Biochemist: The target is a PIN domain nuclease from Gammaproteobacteria.

Target sequence: MKLFLIDTHILLWWLCESPRLRPEIKNLIANPYNEIYVSSVSLWEASIKRALGRLEFDQEEILIAIEYGRFRELPITVQHGLVAGNLPRHHDDPFDRMLIAQAQVEGLSIIT

Starting minibinder: MTELEFLKQLLERLESKATVEEIVAFFKKNMSPDDPMYDDLFEMLEIALKYRNDPKKREIRIRRIRLEVTILEDELQ

Structural biologist: All structures and outcomes here are model predictions, so experiments might show something different.

Biochemist: The first trial combines R64→N, E68→R and D74→F in the binder's helix 4. How well does it bind?

Structural biologist: Probably far less well than the starting design. R64 formed salt bridges with the target's E17 and E61, E68 hydrogen-bonded to its S18, and D74 paired with its K49. The variant cannot be placed reliably. Removing or reversing those charges plausibly spoils the match, though no single substitution can be blamed.

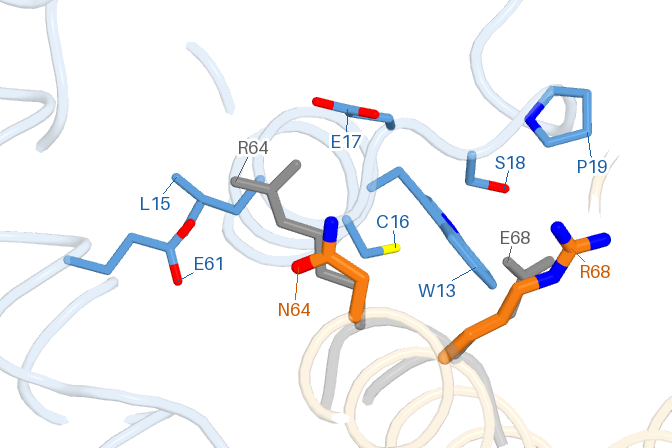
E68→R and R64→N near target W13, C16, E17, S18 and E61, with old side chains gray, new ones orange and target residues blue. Throughout, dashed lines are the polar contacts of just the one model drawn; the discussion ignores those that don't recur across predictions.

Biochemist: Is R63→I, in the same helix, an upgrade?

Structural biologist: No, a large predicted downgrade. Isoleucine cannot replace arginine's salt bridge to the target's D58, and no clear binding position emerges. A branched, nonpolar side chain may suit this acidic spot poorly.

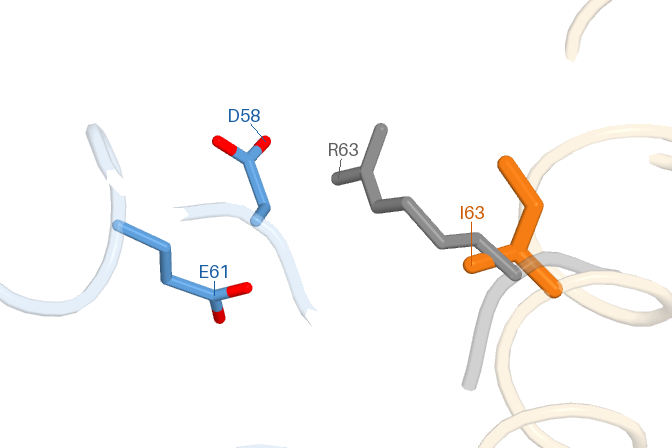
R63→I with target D58 and E61.

Biochemist: How would a binder carrying E3→D, R63→Q and L72→I fare?

Structural biologist: Likely worse than the running best, still the starting design. E3, in helix 1, paired with the target's R20, R63 paired with its D58, and L72 rested against its W13 and R20. The variant's placement is uncertain, so I cannot separate the shorter acid, the lost charge and the reshaped hydrophobic side chain.

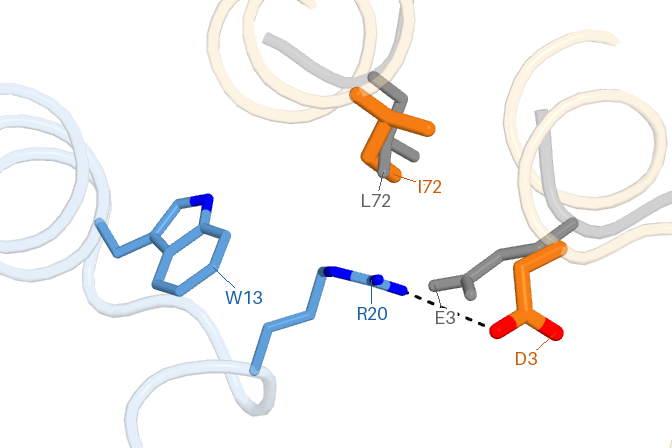
L72→I and E3→D with target W13 and R20.

Biochemist: Should R64→H count as a downgrade?

Structural biologist: No, the prediction is essentially a lateral move. Histidine still touches the target's C16 and hydrogen-bonds to its E61 and L15 backbone, but gives up arginine's salt bridges. Binder R61 also lets go of target E17, and M44 replaces M37 and L41 against target P19. The gains may offset the losses, and we keep arginine.

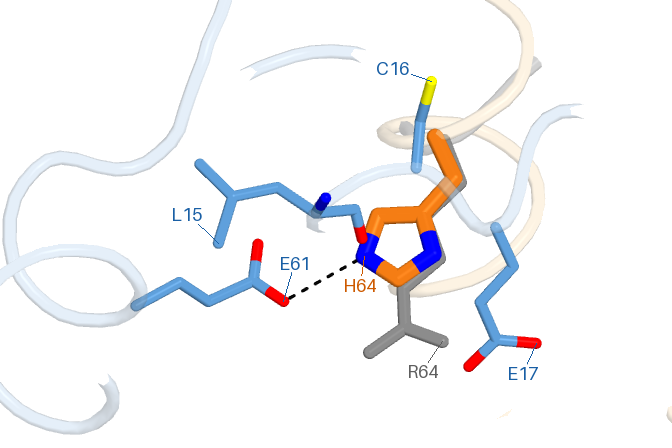
R64→H with target L15, C16, E17 and E61.

Biochemist: How well does the binder do after R61→F, also in helix 4?

Structural biologist: Probably much less well. Arginine made a salt bridge with the target's E17, and with phenylalanine the complex is poorly defined. A bulky, uncharged ring is presumably a poor neighbour for that carboxylate.

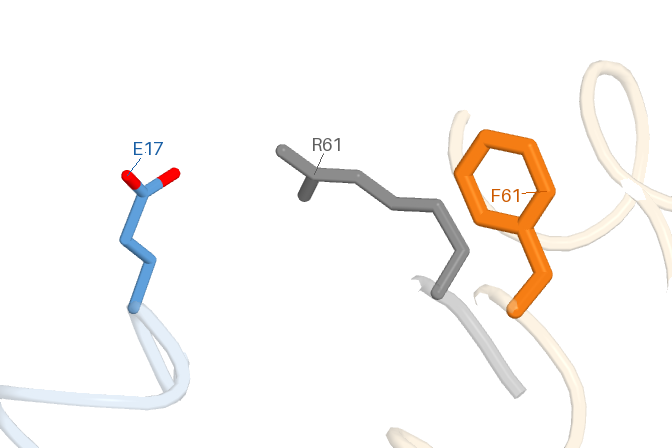
R61→F with target E17.

Biochemist: Is D40→N, in helix 3, an upgrade?

Structural biologist: Yes, a predicted upgrade, and the new running best. Aspartate simply lay against the target's P19. Asparagine, whose amide can donate a hydrogen bond, also engages that residue's backbone. Binder M37 reaches target R20 and M44 reaches P19, while L72 leaves target W13. Closer seating on the P19 loop may explain the gain in this setting.

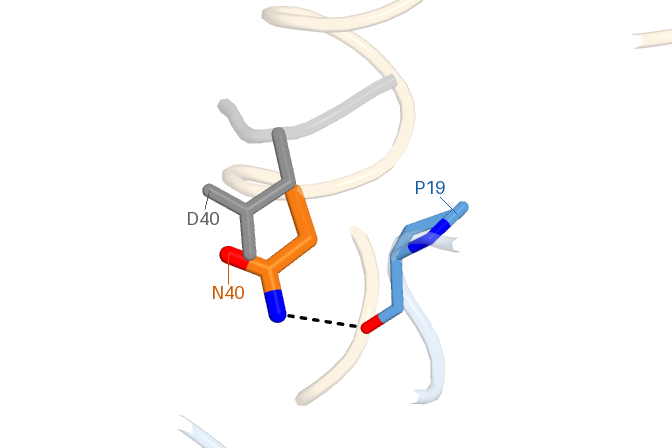
D40→N with target P19.

Biochemist: Were it also to carry R64→K, how would it fare?

Structural biologist: Likely far better, so lysine joins the running best. It keeps arginine's contact with the target's C16 and salt bridges to E17 and E61, and adds a hydrogen bond to the L15 backbone. Histidine made that bond without the bridges, so having both may be what counts. Binder R63 loses its bridge to target D58, suggesting that pairing alone does not explain the R63→I result.

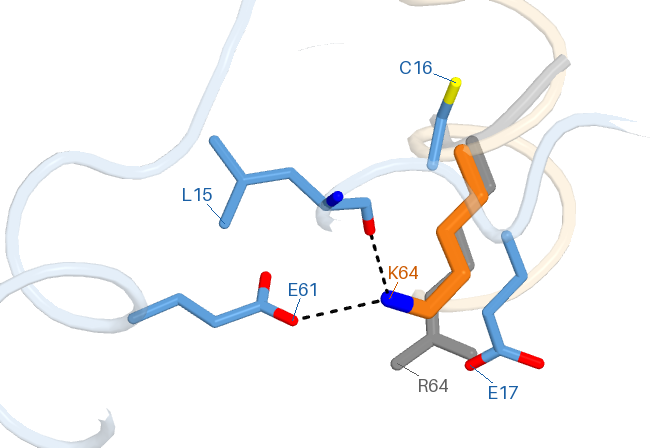
R64→K with target L15, C16, E17 and E61.

Biochemist: Would E43→Y, in helix 3, be a downgrade?

Structural biologist: Yes, a predicted downgrade. Neither side chain holds a steady contact with the target, but binder M37 comes away from target P19 and R20, and N40 loses its backbone hydrogen bond. Any effect seems indirect, perhaps through how helix 3 sits.

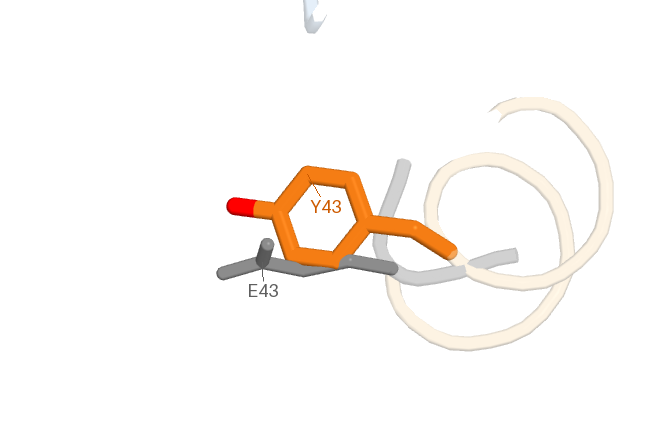
E43→Y, with no target residue close enough to draw.

Biochemist: How well does it bind after T70→S, in helix 4?

Structural biologist: Probably less well. Serine, like threonine, touches the target's L55 and hydrogen-bonds to its E56 backbone. Farther off, binder M37 loses target R20 and L41 loses P19, but the local contacts offer no explanation.

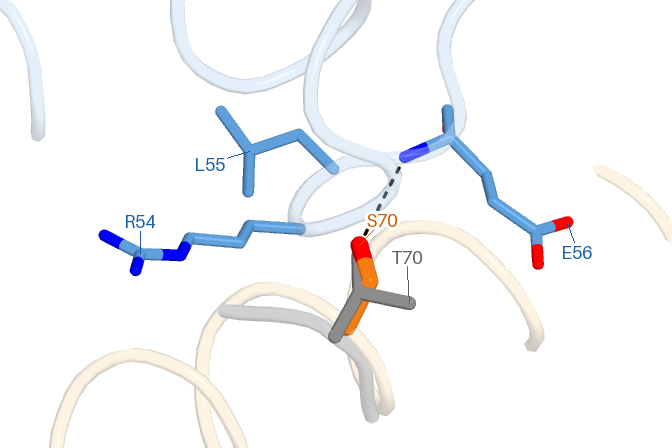
T70→S with target R54, L55 and E56.

Biochemist: Is T70→I an upgrade?

Structural biologist: No, it is predicted to be far worse, with no trustworthy placement. Isoleucine is larger and lacks the hydroxyl that threonine and serine can offer the target's E56 backbone. I infer that this loop prefers a small hydrogen-bonding partner.

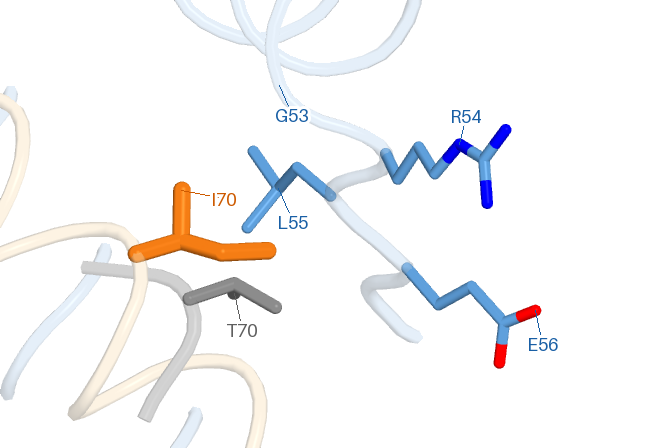
T70→I with target G53, R54, L55 and E56.

Biochemist: How would L41→F, in helix 3, compare with the running best?

Structural biologist: Likely on par, and leucine stays. Both side chains lean on the target's P19, so this contact seems to tolerate a larger hydrophobic group. Binder D74 loses a salt bridge to target R54 at little apparent cost.

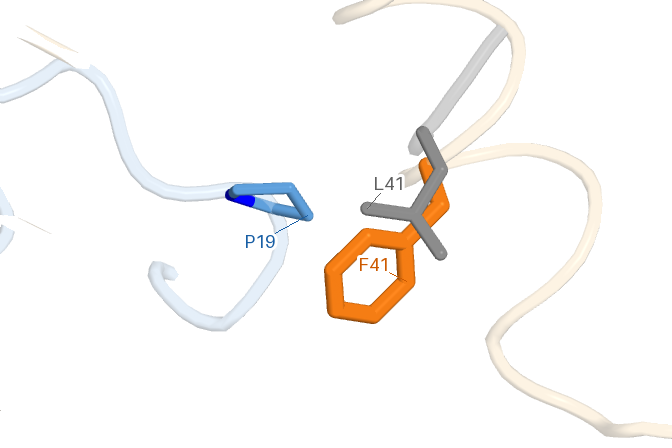
L41→F with target P19.

Biochemist: Should we consider I71→V, in helix 4, a downgrade?

Structural biologist: Yes, according to the prediction. Isoleucine nestles against the target's L12 and W13, whereas valine, one carbon smaller, reaches only L12. That probably leaves this hydrophobic patch less well covered.

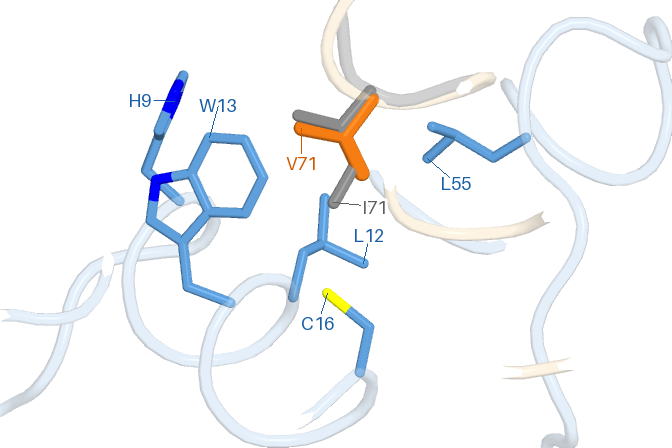
I71→V with target H9, L12, W13, C16 and L55.

Biochemist: After E3→L, N40→D and T70→S together, how well does it bind?

Structural biologist: Probably better, and all three enter the running best. L3 only grazes the target's R20, where E3 had a salt bridge, and binder E75 now pairs with R20 instead. D40 keeps contact with target P19 but drops the backbone bond, and binder M44 leaves P19. S70 preserves threonine's contacts. The changes at 40 and 70 each go against an earlier comparison, so context may matter, and E3→L, untested alone, cannot take the credit.

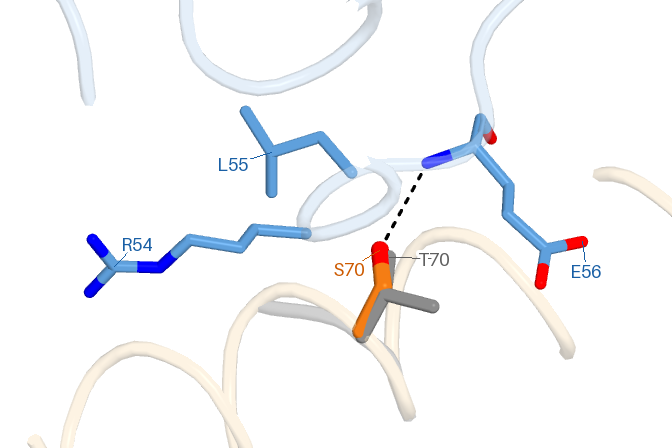
T70→S with target R54, L55 and E56.

Biochemist: Is I47→V, in helix 3, an upgrade?

Structural biologist: No, more of a sidegrade in the prediction, so isoleucine remains. Neither residue steadily touches the target, which may be why trimming a carbon matters little here.

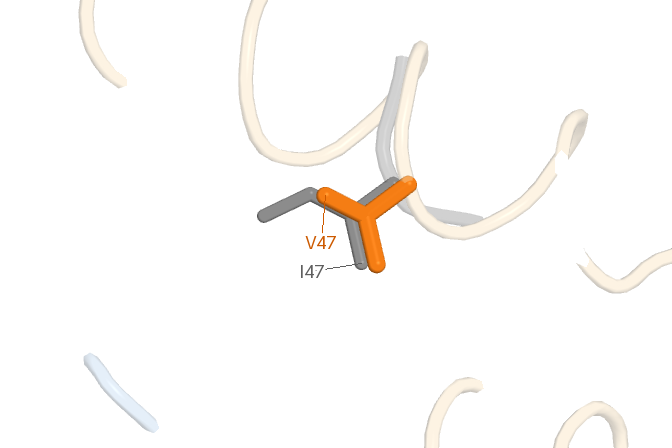
I47→V, with no target residue near enough to show.

Biochemist: How would it fare with R63→L, L67→F and L72→N, all in helix 4?

Structural biologist: Likely far worse. R63 only brushed the target's E56 and D58, L72 touched its R20, and L67 sat among its L15, C16, E56 and F57. The variant finds no dependable binding position. Crowding by phenylalanine is plausible, but the other substitutions could matter as much.

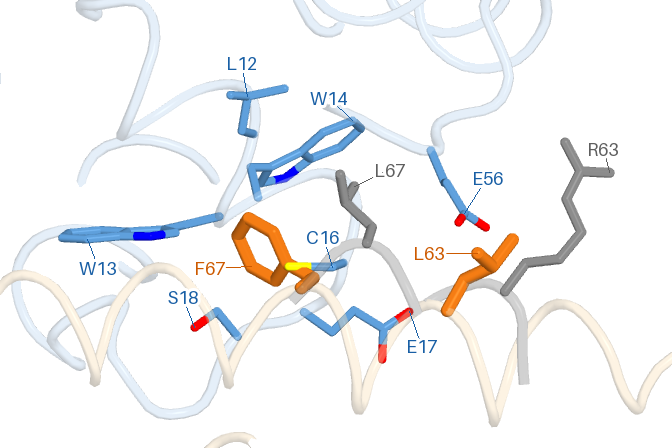
L67→F and R63→L, overlaid on the earlier design's pose, with target W13, C16, E17 and E56.

Biochemist: Is L67→H on its own a downgrade?

Structural biologist: Yes, a large one is predicted. Histidine keeps leucine's neighbours and even gains contact with the target's L12, including a backbone hydrogen bond. Burying a polar ring in this largely hydrophobic site probably costs more than that bond returns.

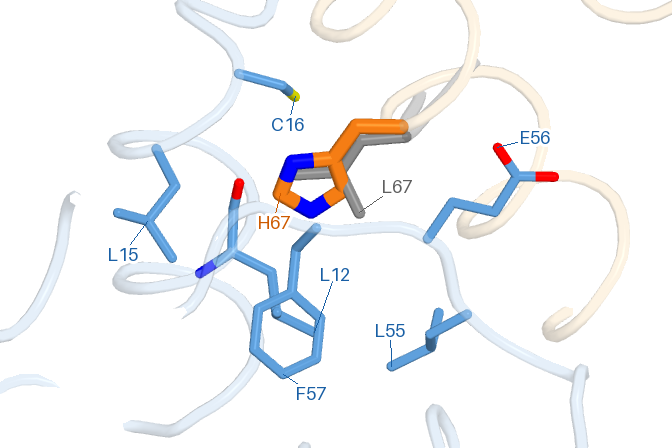
L67→H with target L12, L15, C16, L55, E56 and F57.

Biochemist: How well does it bind after V20→A in helix 2, E43→Y in helix 3 and L76→Q in helix 4?

Structural biologist: Probably about as well, and none is carried forward. These binder positions make no steady target contact before or after. E43→Y alone was unfavorable in an earlier design, and the contacts do not explain the difference.

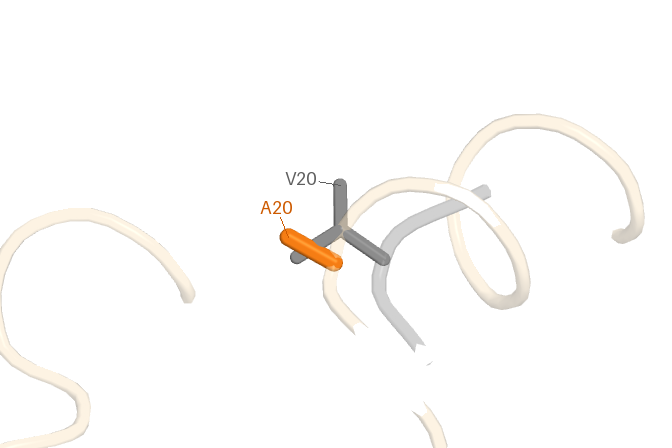
V20→A, with no target residue within drawing range.

Biochemist: Which design is best overall?

Structural biologist: The one from trial 13, predicted to bind far better than the start, with a confidently modelled interface. It carries E3→L, R64→K and T70→S, with position 40 back to aspartate.

Final sequence: MTLLEFLKQLLERLESKATVEEIVAFFKKNMSPDDPMYDDLFEMLEIALKYRNDPKKREIRIRKIRLEVSILEDELQ

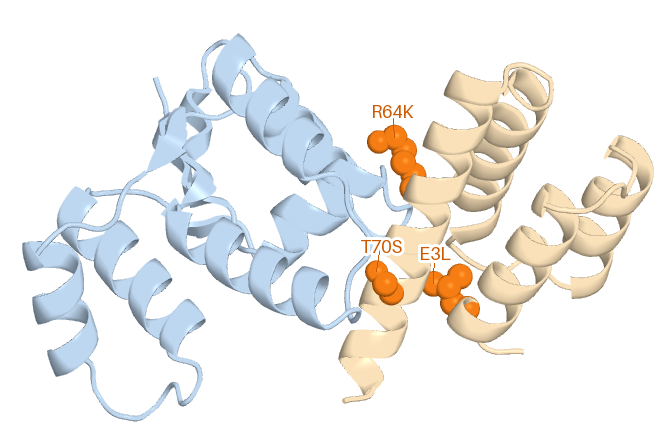
The final complex, with the target pale blue, the binder pale orange and side chains that differ from the start as orange spheres.

Biochemist: What does this target want from a binder?

Structural biologist: The predictions favor an interface carried by helix 4, with a hydrophobic centre: leucine at 67 against target L15, C16 and F57, and isoleucine at 71 against L12 and W13. Beside it, they favor R61 facing target E17, and especially K64, which reaches E17, E61 and the L15 backbone. Position 70 suits a small hydroxyl-bearing residue facing the target's E56 backbone.

The best model also pairs binder E68 and E75 with target R20, and D74 with K49 and R54, though no trial isolates those acids. From helix 3, M37, D40 and L41 cover target P19, with some latitude at 40 and 41.

The predictions argue against phenylalanine at 61, isoleucine at 63 or 70, a polar ring at 67 and a smaller side chain at 71.